Biochemist: The target is ribonuclease Sa, a bacterial enzyme that cuts RNA after guanine. What is the site like?

Structural biologist: Mostly loops, with a little strand, mixing charged and aromatic side chains.

Biochemist: The target sequence is: MSLSSLPVEAQTAQRLIHAGGPFPYSKDGIVFGNRERLLPRHPRGYYREYTVQTPGSRDRGARRIVCGGQQATAPEACYYTDDHYASFRLIAQ

The starting binder, a nanobody, is: QVQLQESGGGLVQPGGSLRLSCAASGSIISNYETGWYRQPPGKQREWVATIETDGGTYYADSVKGRFAISRDNAKNTVYLQMNDLKPEDTAVYYCNAYVGGEFSWGQGTQVTVSS

In silico complex, binder last:
């Protein structure tokens, strides 16, 4: 799905990922292990996750972006979830 | 490695209540993002609720206002209080713990909402 078709909060999170932050949550940018293999297989450390803010909520909510690549600010691919990692959609650039 | 065991499932009439328990061993549950997921018959597993390490909670729209997730650190256990149950809540319920990009799952407990 295209980035522009996602909620504006996902577009904001993508911009922050490329900028290297600052991120609103302390867990943003941590390694995502992909042990369920819902994303293409890569060595540990390839994927990182980021919170996508839920409008009107102070908590993190269930929305995330997971990006993979050699450099965190230049990811090779990013995936969106709105169901707390239960499913992912590729973000088209 | 944290190990998780669900309990509290069963058969209940529509409008009824159940409380699910997720007992953790091998690690302290409050170090994890802990949640509940469910797999309805013939469908993919779907997210239900999460409690953060700091205690924040959030819910899928389909259960908001009816379900409540909580944690008792002294018992190393996470709960899902399910009220006003409906036939569409019928599923195998799994608890799950997440930290550092890794998930640990329980074996699941069956909840059936039927007359």
């Amino acid at each position: 799905m295209s980035l522009s078709s996602l909620p504006v909060e996902a577009q904001t999170a993508q911009r922050l990922i490329h900028a290297g932050g600052p991120f609103p949550y302390s867990k943003d940018g941590i390694v995502f292990g992909n042990r369920e293999r819902l994303l293409p297989r890569h060595p540990r450390g390839y994927y990182r996750e980021y919170t996508v803010q839920t409008p009107g909520s102070r908590d993190r909510g269930a929305r995330r972006i997971v990006c993979g690549g050699q450099q965190a600010t230049a990811p090779e691919a990013c995936y969106y979830t709105d169901d707390h990692y239960a499913s992912f959609r590729l973000i088209a650039q | 490695q944290v190990q998780l065991q669900e309990s509290g499932g069963g058969l209940v009439q529509p409008g009824g209540s159940l409380r699910l328990s997720c007992a953790a061993s091998g690690s302290i549950i409050s170090n994890y993002e802990t949640g509940w997921y469910r797999q309805p018959p013939g469908k993919q597993r779907e997210w239900v609720a999460t409690i953060e390490t700091d205690g924040g909670t959030y819910y899928a729209d389909s259960v908001k206002g009816r379900f409540a997730i909580s944690r008792d650190n002294a018992k190393n256990t996470v709960y899902l209080q399910m009220n006003d149950l409906k036939p569409e809540d019928t599923a195998v319920y799994y608890c799950n713990a997440y930290v550092g990009g890794e998930f640990s799952w329980g074996q699941g407990t069956q909840v059936t909402v039927s007359s």

Structural biologist: Numbering runs sequentially along each chain, not by an antibody scheme. All structures and binding outcomes here are computed, not measured.

Biochemist: How would a binder carrying p.Tyr58Asp+p.Glu102Gln fare against the starting design, our incumbent?

Structural biologist: Likely far worse, with no reliable placement on the target. The binder's Tyr58, in CDR2, lies against target Asp59, Gly61, Ala62 and His84, hydrogen bonding to Arg64 and the Gly61 backbone. Its Glu102, in CDR3, forms a salt bridge with target Arg35. A ring and that ion pair go together, so either could be responsible.

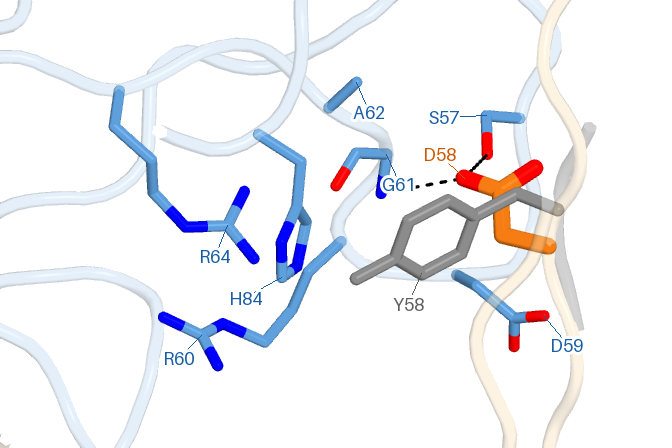
Binder p.Tyr58Asp near target Asp59, Gly61, Arg64 and His84, with the old side chain gray, the new orange and target residues blue. Here and below, any dashes link polar atoms that lie close in one sampled model; the text follows the consensus of the predictions, so the two can differ.

Biochemist: Would p.Gly101Ala beat the incumbent?

Structural biologist: Probably not; it falls far short, and the predicted docking becomes uncertain. This CDR3 glycine only grazes target Val31 through Asn34. Perhaps there is no room for a methyl, or the loop needs glycine's backbone freedom.

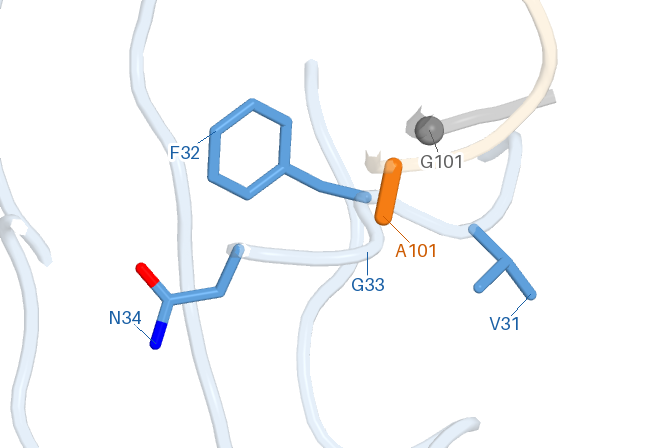
Binder p.Gly101Ala, laid onto the earlier pose, beside target Val31 through Asn34.

Biochemist: Does p.Tyr98Phe make a better or a worse binder?

Structural biologist: A far worse one, as predicted, without a trustworthy complex. Tyr98, in CDR3, rests against target Tyr85 and hydrogen bonds to target Glu49. Phenylalanine lacks only the hydroxyl, which suggests that bond matters.

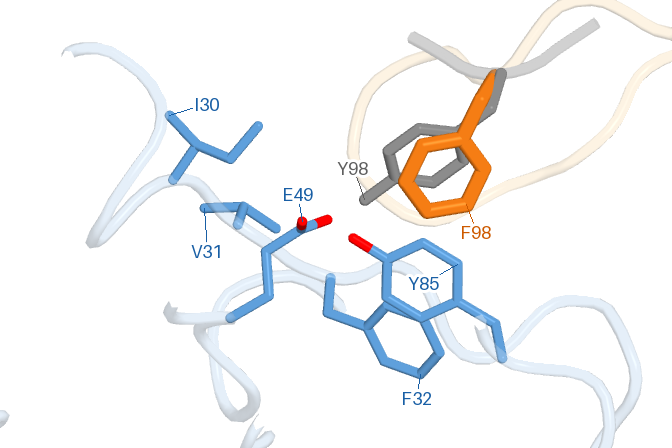
Binder p.Tyr98Phe near target Phe32, Glu49 and Tyr85.

Biochemist: And p.Tyr98Ala: better, worse or equivalent?

Structural biologist: Far worse in the model, which cannot settle on a pose. Alanine offers neither a donor for target Glu49 nor a ring for Tyr85.

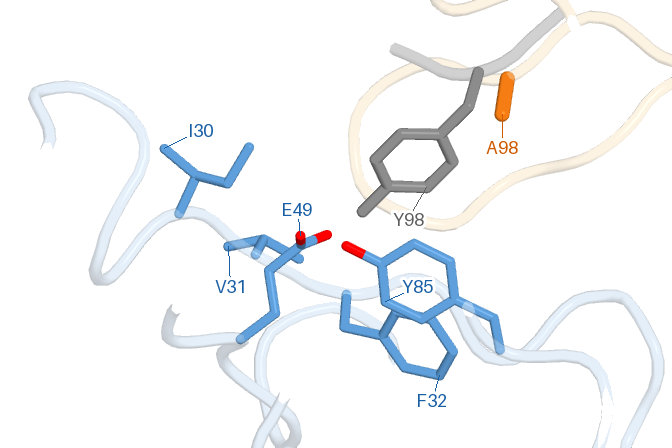
Binder p.Tyr98Ala near target Phe32, Glu49 and Tyr85.

Biochemist: How does predicted affinity change with p.Glu33Asp?

Structural biologist: It falls sharply, and no dependable pose remains. Glu33, in CDR1, forms salt bridges with target Lys27, Arg60 and Arg64 and hydrogen bonds to His84. Aspartate keeps the charge but is a methylene shorter, so reach appears important.

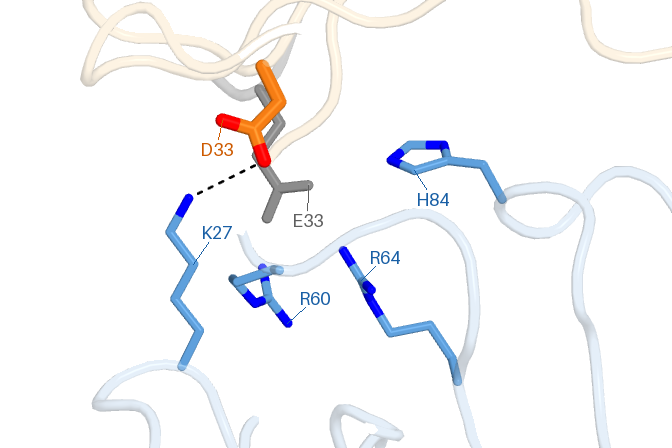
Binder p.Glu33Asp among target Lys27, Arg60, Arg64 and His84.

Biochemist: What does p.Gly101Ile do to affinity?

Structural biologist: Predicted affinity drops steeply, leaving the binder's position in doubt. A branched side chain replaces the glycine that skims the target's Val31 to Asn34 stretch. With alanine failing too, this spot seems to want no side chain.

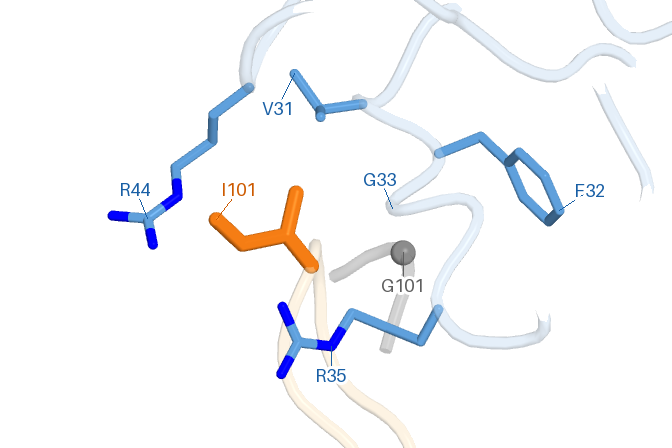
Binder p.Gly101Ile near target Val31, Phe32, Gly33 and Arg35.

Biochemist: How would p.Glu102Asp compare with the incumbent?

Structural biologist: Likely better, and it becomes the incumbent. Asp102 keeps the contact and salt bridge with target Arg35, while the binder's Gly101 gains a backbone-to-backbone hydrogen bond with that arginine. The shorter acid may draw CDR3 closer.

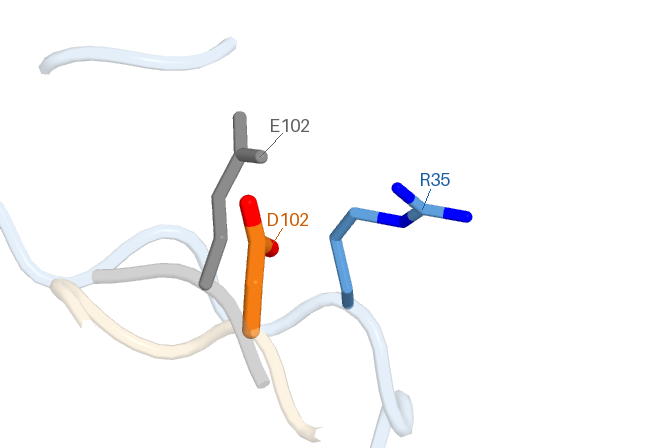
Binder p.Glu102Asp beside target Arg35.

Biochemist: If p.Gly56Glu+p.Gly100Ala were built, would it beat the incumbent?

Structural biologist: Probably not; it is predicted far worse, with no convincing docking. Gly56, in CDR2, brushes target Asp59, which could repel a glutamate. Gly100, in CDR3, shares a backbone hydrogen bond with target Gly33, which alanine might disturb. The effects cannot be separated.

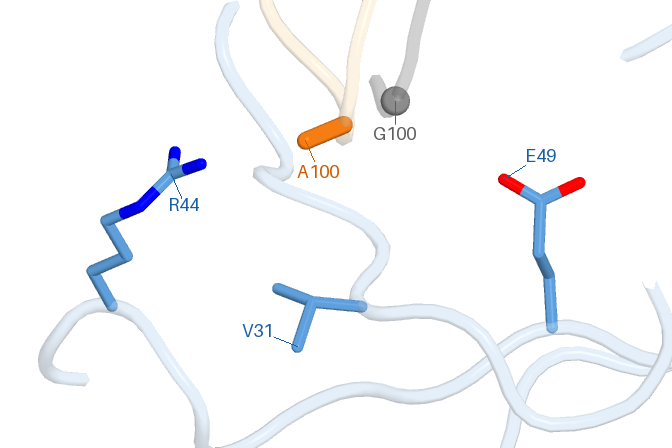
Binder p.Gly100Ala near target Val31, Arg44 and Glu49.

Biochemist: Is the binder better or worse with p.Glu52Trp?

Structural biologist: Much worse by prediction, and it no longer docks credibly. Glu52, in CDR2, pairs with target Lys27, Arg60 and Arg64. A bulky, neutral indole presumably suits that positive cluster poorly.

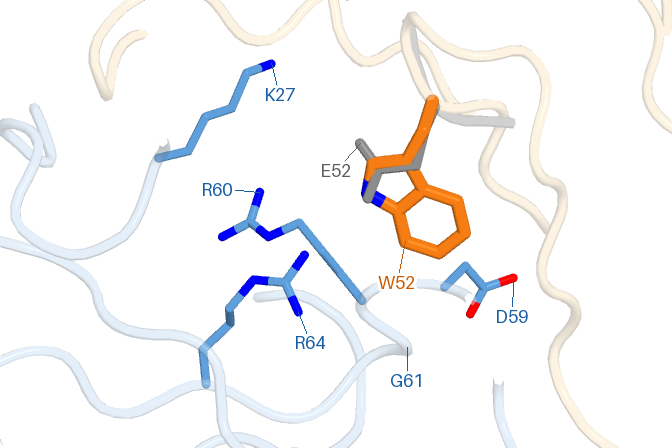
Binder p.Glu52Trp near target Lys27, Arg60 and Arg64.

Biochemist: Better, worse or equivalent for p.Gly56Tyr+p.Phe103Tyr?

Structural biologist: Predicted far worse, with an unresolved binding mode. One replacement puts a large ring where Gly56 just meets target Asp59. The other adds a hydroxyl to Phe103, in CDR3, which nestles against target Glu36 and Tyr85. Either could crowd the interface.

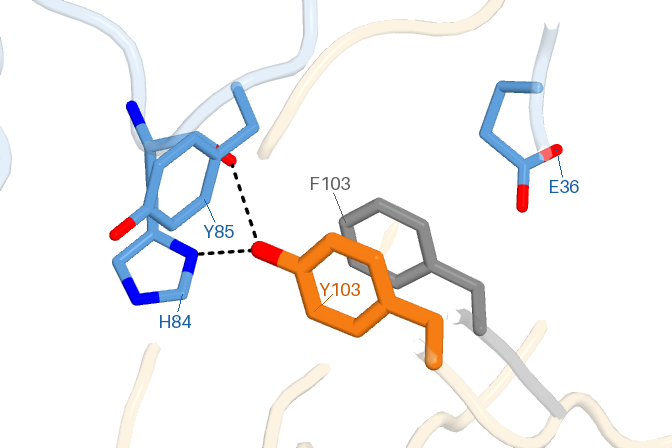
Binder p.Phe103Tyr near target Glu36, His84 and Tyr85.

Biochemist: Describe the change in predicted affinity from p.Glu52Asp+p.Gly100Asp.

Structural biologist: It rises greatly, giving a new incumbent. Asp52 gives up the salt bridges to target Lys27, Arg60 and Arg64 and merely grazes Arg60. Residue 100 trades its backbone bond to target Gly33 for one to Arg44. The binder's Gly101 now bonds to the Gly33 backbone, Asp102 shifts its salt bridge from target Arg35 to Arg44, and Tyr98 presses against Glu49.

Meanwhile, the binder's Glu33 loses target Lys27, and Tyr58 loses Arg64 and His84. The reseated CDR3 may outweigh those losses, but neither replacement can take the credit alone.

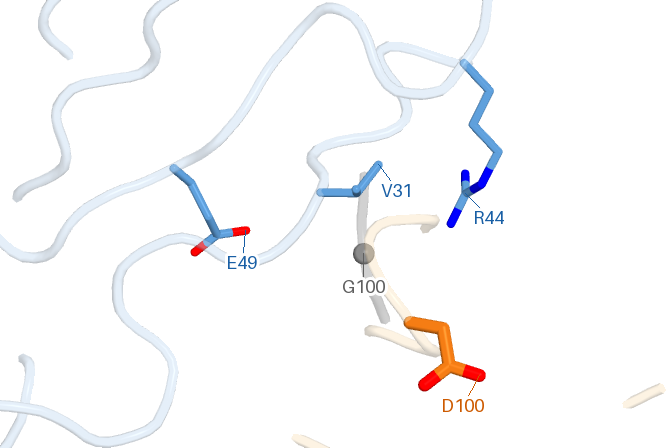
Binder p.Gly100Asp near target Val31, Arg44 and Glu49.

Biochemist: What effect does p.Tyr98Phe+p.Phe103Glu have on affinity?

Structural biologist: A large predicted decrease, with no reliable pose. Residue 98 again loses its bond to target Glu49, a change that sufficed earlier. Glu103 also replaces a ring lying against target Glu36, His84 and Tyr85, possibly setting acid against acid.

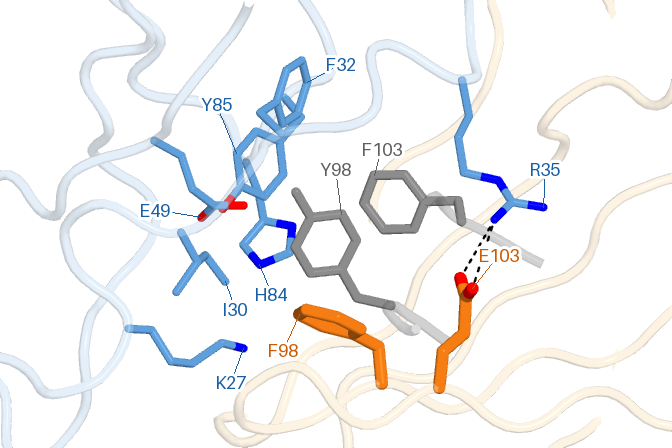
Binder p.Tyr98Phe+p.Phe103Glu near target Glu49, His84 and Tyr85.

Biochemist: How would p.Tyr98Ile+p.Asp102Gln fare against the incumbent?

Structural biologist: Likely far worse; the model cannot place it with confidence. Isoleucine cannot hydrogen bond to target Glu49 as Tyr98 does, and glutamine cannot keep Asp102's salt bridge to target Arg44. Both losses may contribute.

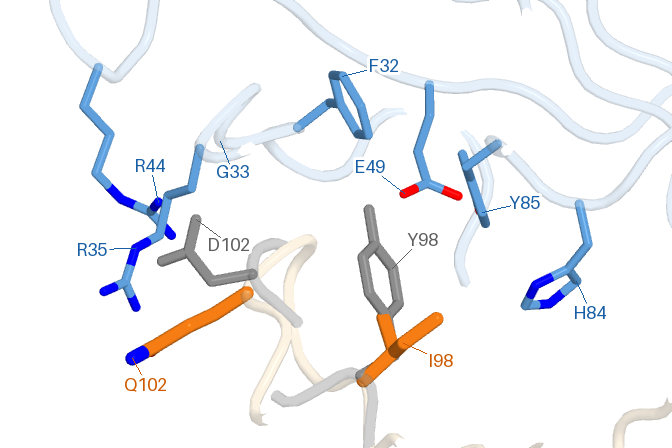
Binder p.Tyr98Ile+p.Asp102Gln, laid onto the earlier pose, near target Arg35, Arg44, Glu49 and Tyr85.

Biochemist: Would p.Gly56Pro+p.Tyr98Arg outdo the incumbent?

Structural biologist: Most likely, yes, and it takes over. Arg98 turns the hydrogen bond with target Glu49 into a salt bridge, still lies against Tyr85, and now hydrogen bonds to it too. Pro56 sits against target Asp59, which glycine only brushed.

Elsewhere, the binder's Asp52 pairs with target Lys27, Tyr58 bonds to the Arg60 backbone, and Glu33 leans on His84, while Phe103 leaves His84. The replacements arrive together, so credit is uncertain, but position 98 seems to need a polar partner for Glu49 more than an aromatic ring.

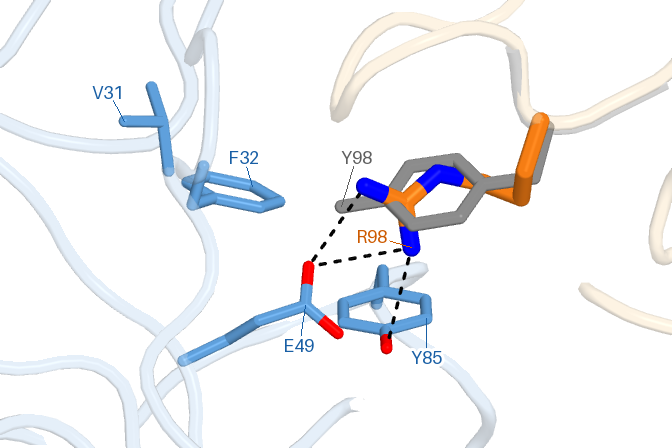
Binder p.Tyr98Arg near target Phe32, Glu49 and Tyr85.

Biochemist: Does p.Asp52Ala+p.Asp102Leu give a better or a worse binder?

Structural biologist: A far worse one in the prediction, lacking a believable pose. Asp52 pairs with target Lys27, and Asp102 with Arg44 while resting on Arg35. Nonpolar side chains can keep neither salt bridge, though which loss matters more is unclear.

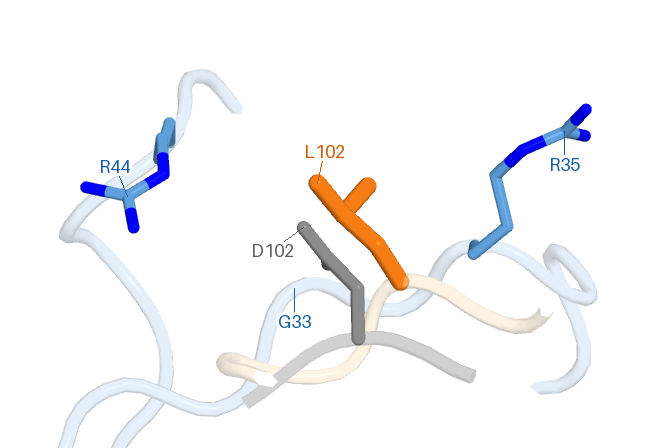
Binder p.Asp102Leu near target Gly33, Arg35 and Arg44.

Biochemist: And p.Asp52Glu+p.Asp102Glu: better, worse or equivalent?

Structural biologist: Predicted worse, so the incumbent stays. Glu102 forms salt bridges with both target Arg35 and Arg44, but Glu52 loses the bridge to Lys27, only skimming it, Arg60 and Arg64. The binder's Tyr58 also loses its bond to the Arg60 backbone. The longer acids may fit less well, although the contacts do not say which is at fault.

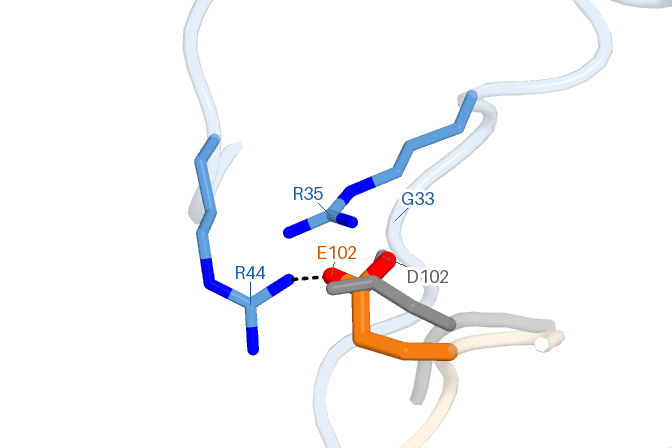
Binder p.Asp102Glu near target Gly33, Arg35 and Arg44.

Biochemist: What happens to predicted affinity with p.Asp52Ser+p.Phe103Tyr?

Structural biologist: It falls a long way, and the docking becomes unreliable. Serine lacks Asp52's charge for target Lys27, and tyrosine adds a hydroxyl where Phe103 meets target Glu36 and Tyr85. That tyrosine appears only in pairs, so its own cost is unknown.

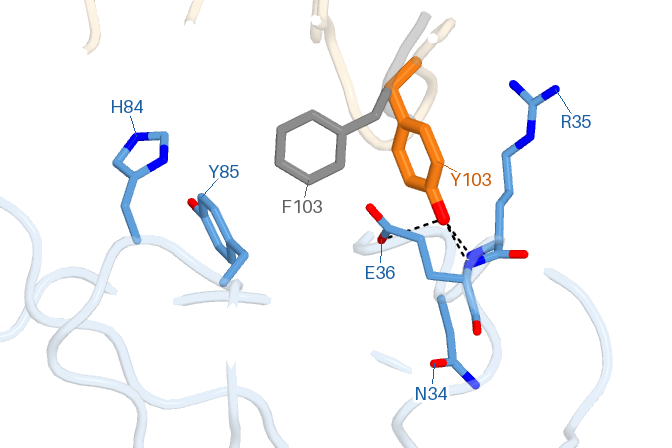
Binder p.Phe103Tyr near target Arg35, Glu36, His84 and Tyr85.

Biochemist: Which design comes out best overall?

Structural biologist: The one carrying p.Glu52Asp+p.Gly56Pro+p.Tyr98Arg+p.Gly100Asp+p.Glu102Asp. It is predicted to bind far better than the start, with a confidently modelled interface.

Its sequence is: QVQLQESGGGLVQPGGSLRLSCAASGSIISNYETGWYRQPPGKQREWVATIDTDGPTYYADSVKGRFAISRDNAKNTVYLQMNDLKPEDTAVYYCNARVDGDFSWGQGTQVTVSS

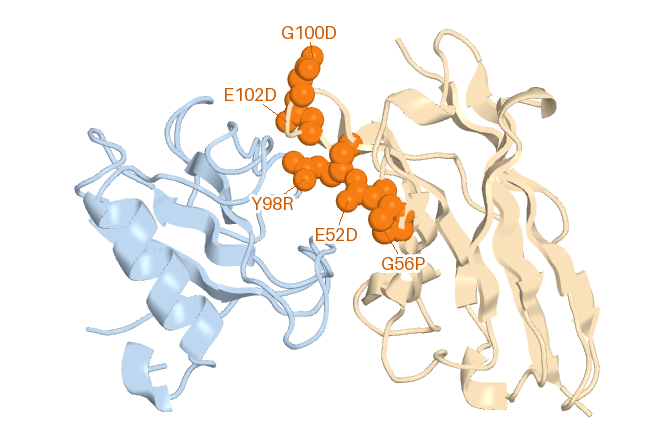
The whole final complex, with the target pale blue, the binder pale orange and side chains that differ from the start as orange spheres.

Biochemist: So what does this target want from a binder?

Structural biologist: The predictions favor acids of the appropriate length facing its basic residues: glutamate at binder position 33 for target Arg60 and Arg64, aspartate at 52 for Lys27, and aspartate at 102 beside Arg35 and Arg44. Position 98 wants a long hydrogen-bond donor for target Glu49 that also lies against Tyr85, arginine in the best design. Position 101 favors glycine. Pro56 and Asp100 belong to improved variants, though neither is isolated.

The binder's aromatics supply much of the rest: Tyr58 along target Asp59 to Gly61, Phe103 against Glu36 and Tyr85, and the unvaried framework residues Tyr37 and Trp47 at His84 and Trp105 at Glu36.

The predictions argue against a side chain at 101, a nonpolar residue at 98, a shorter acid at 33 and tryptophan at 52. More tentatively, since the evidence comes from paired replacements, they also discourage neutralizing 52 or 102, putting glutamate or tyrosine at 56, and replacing Tyr58 or Phe103.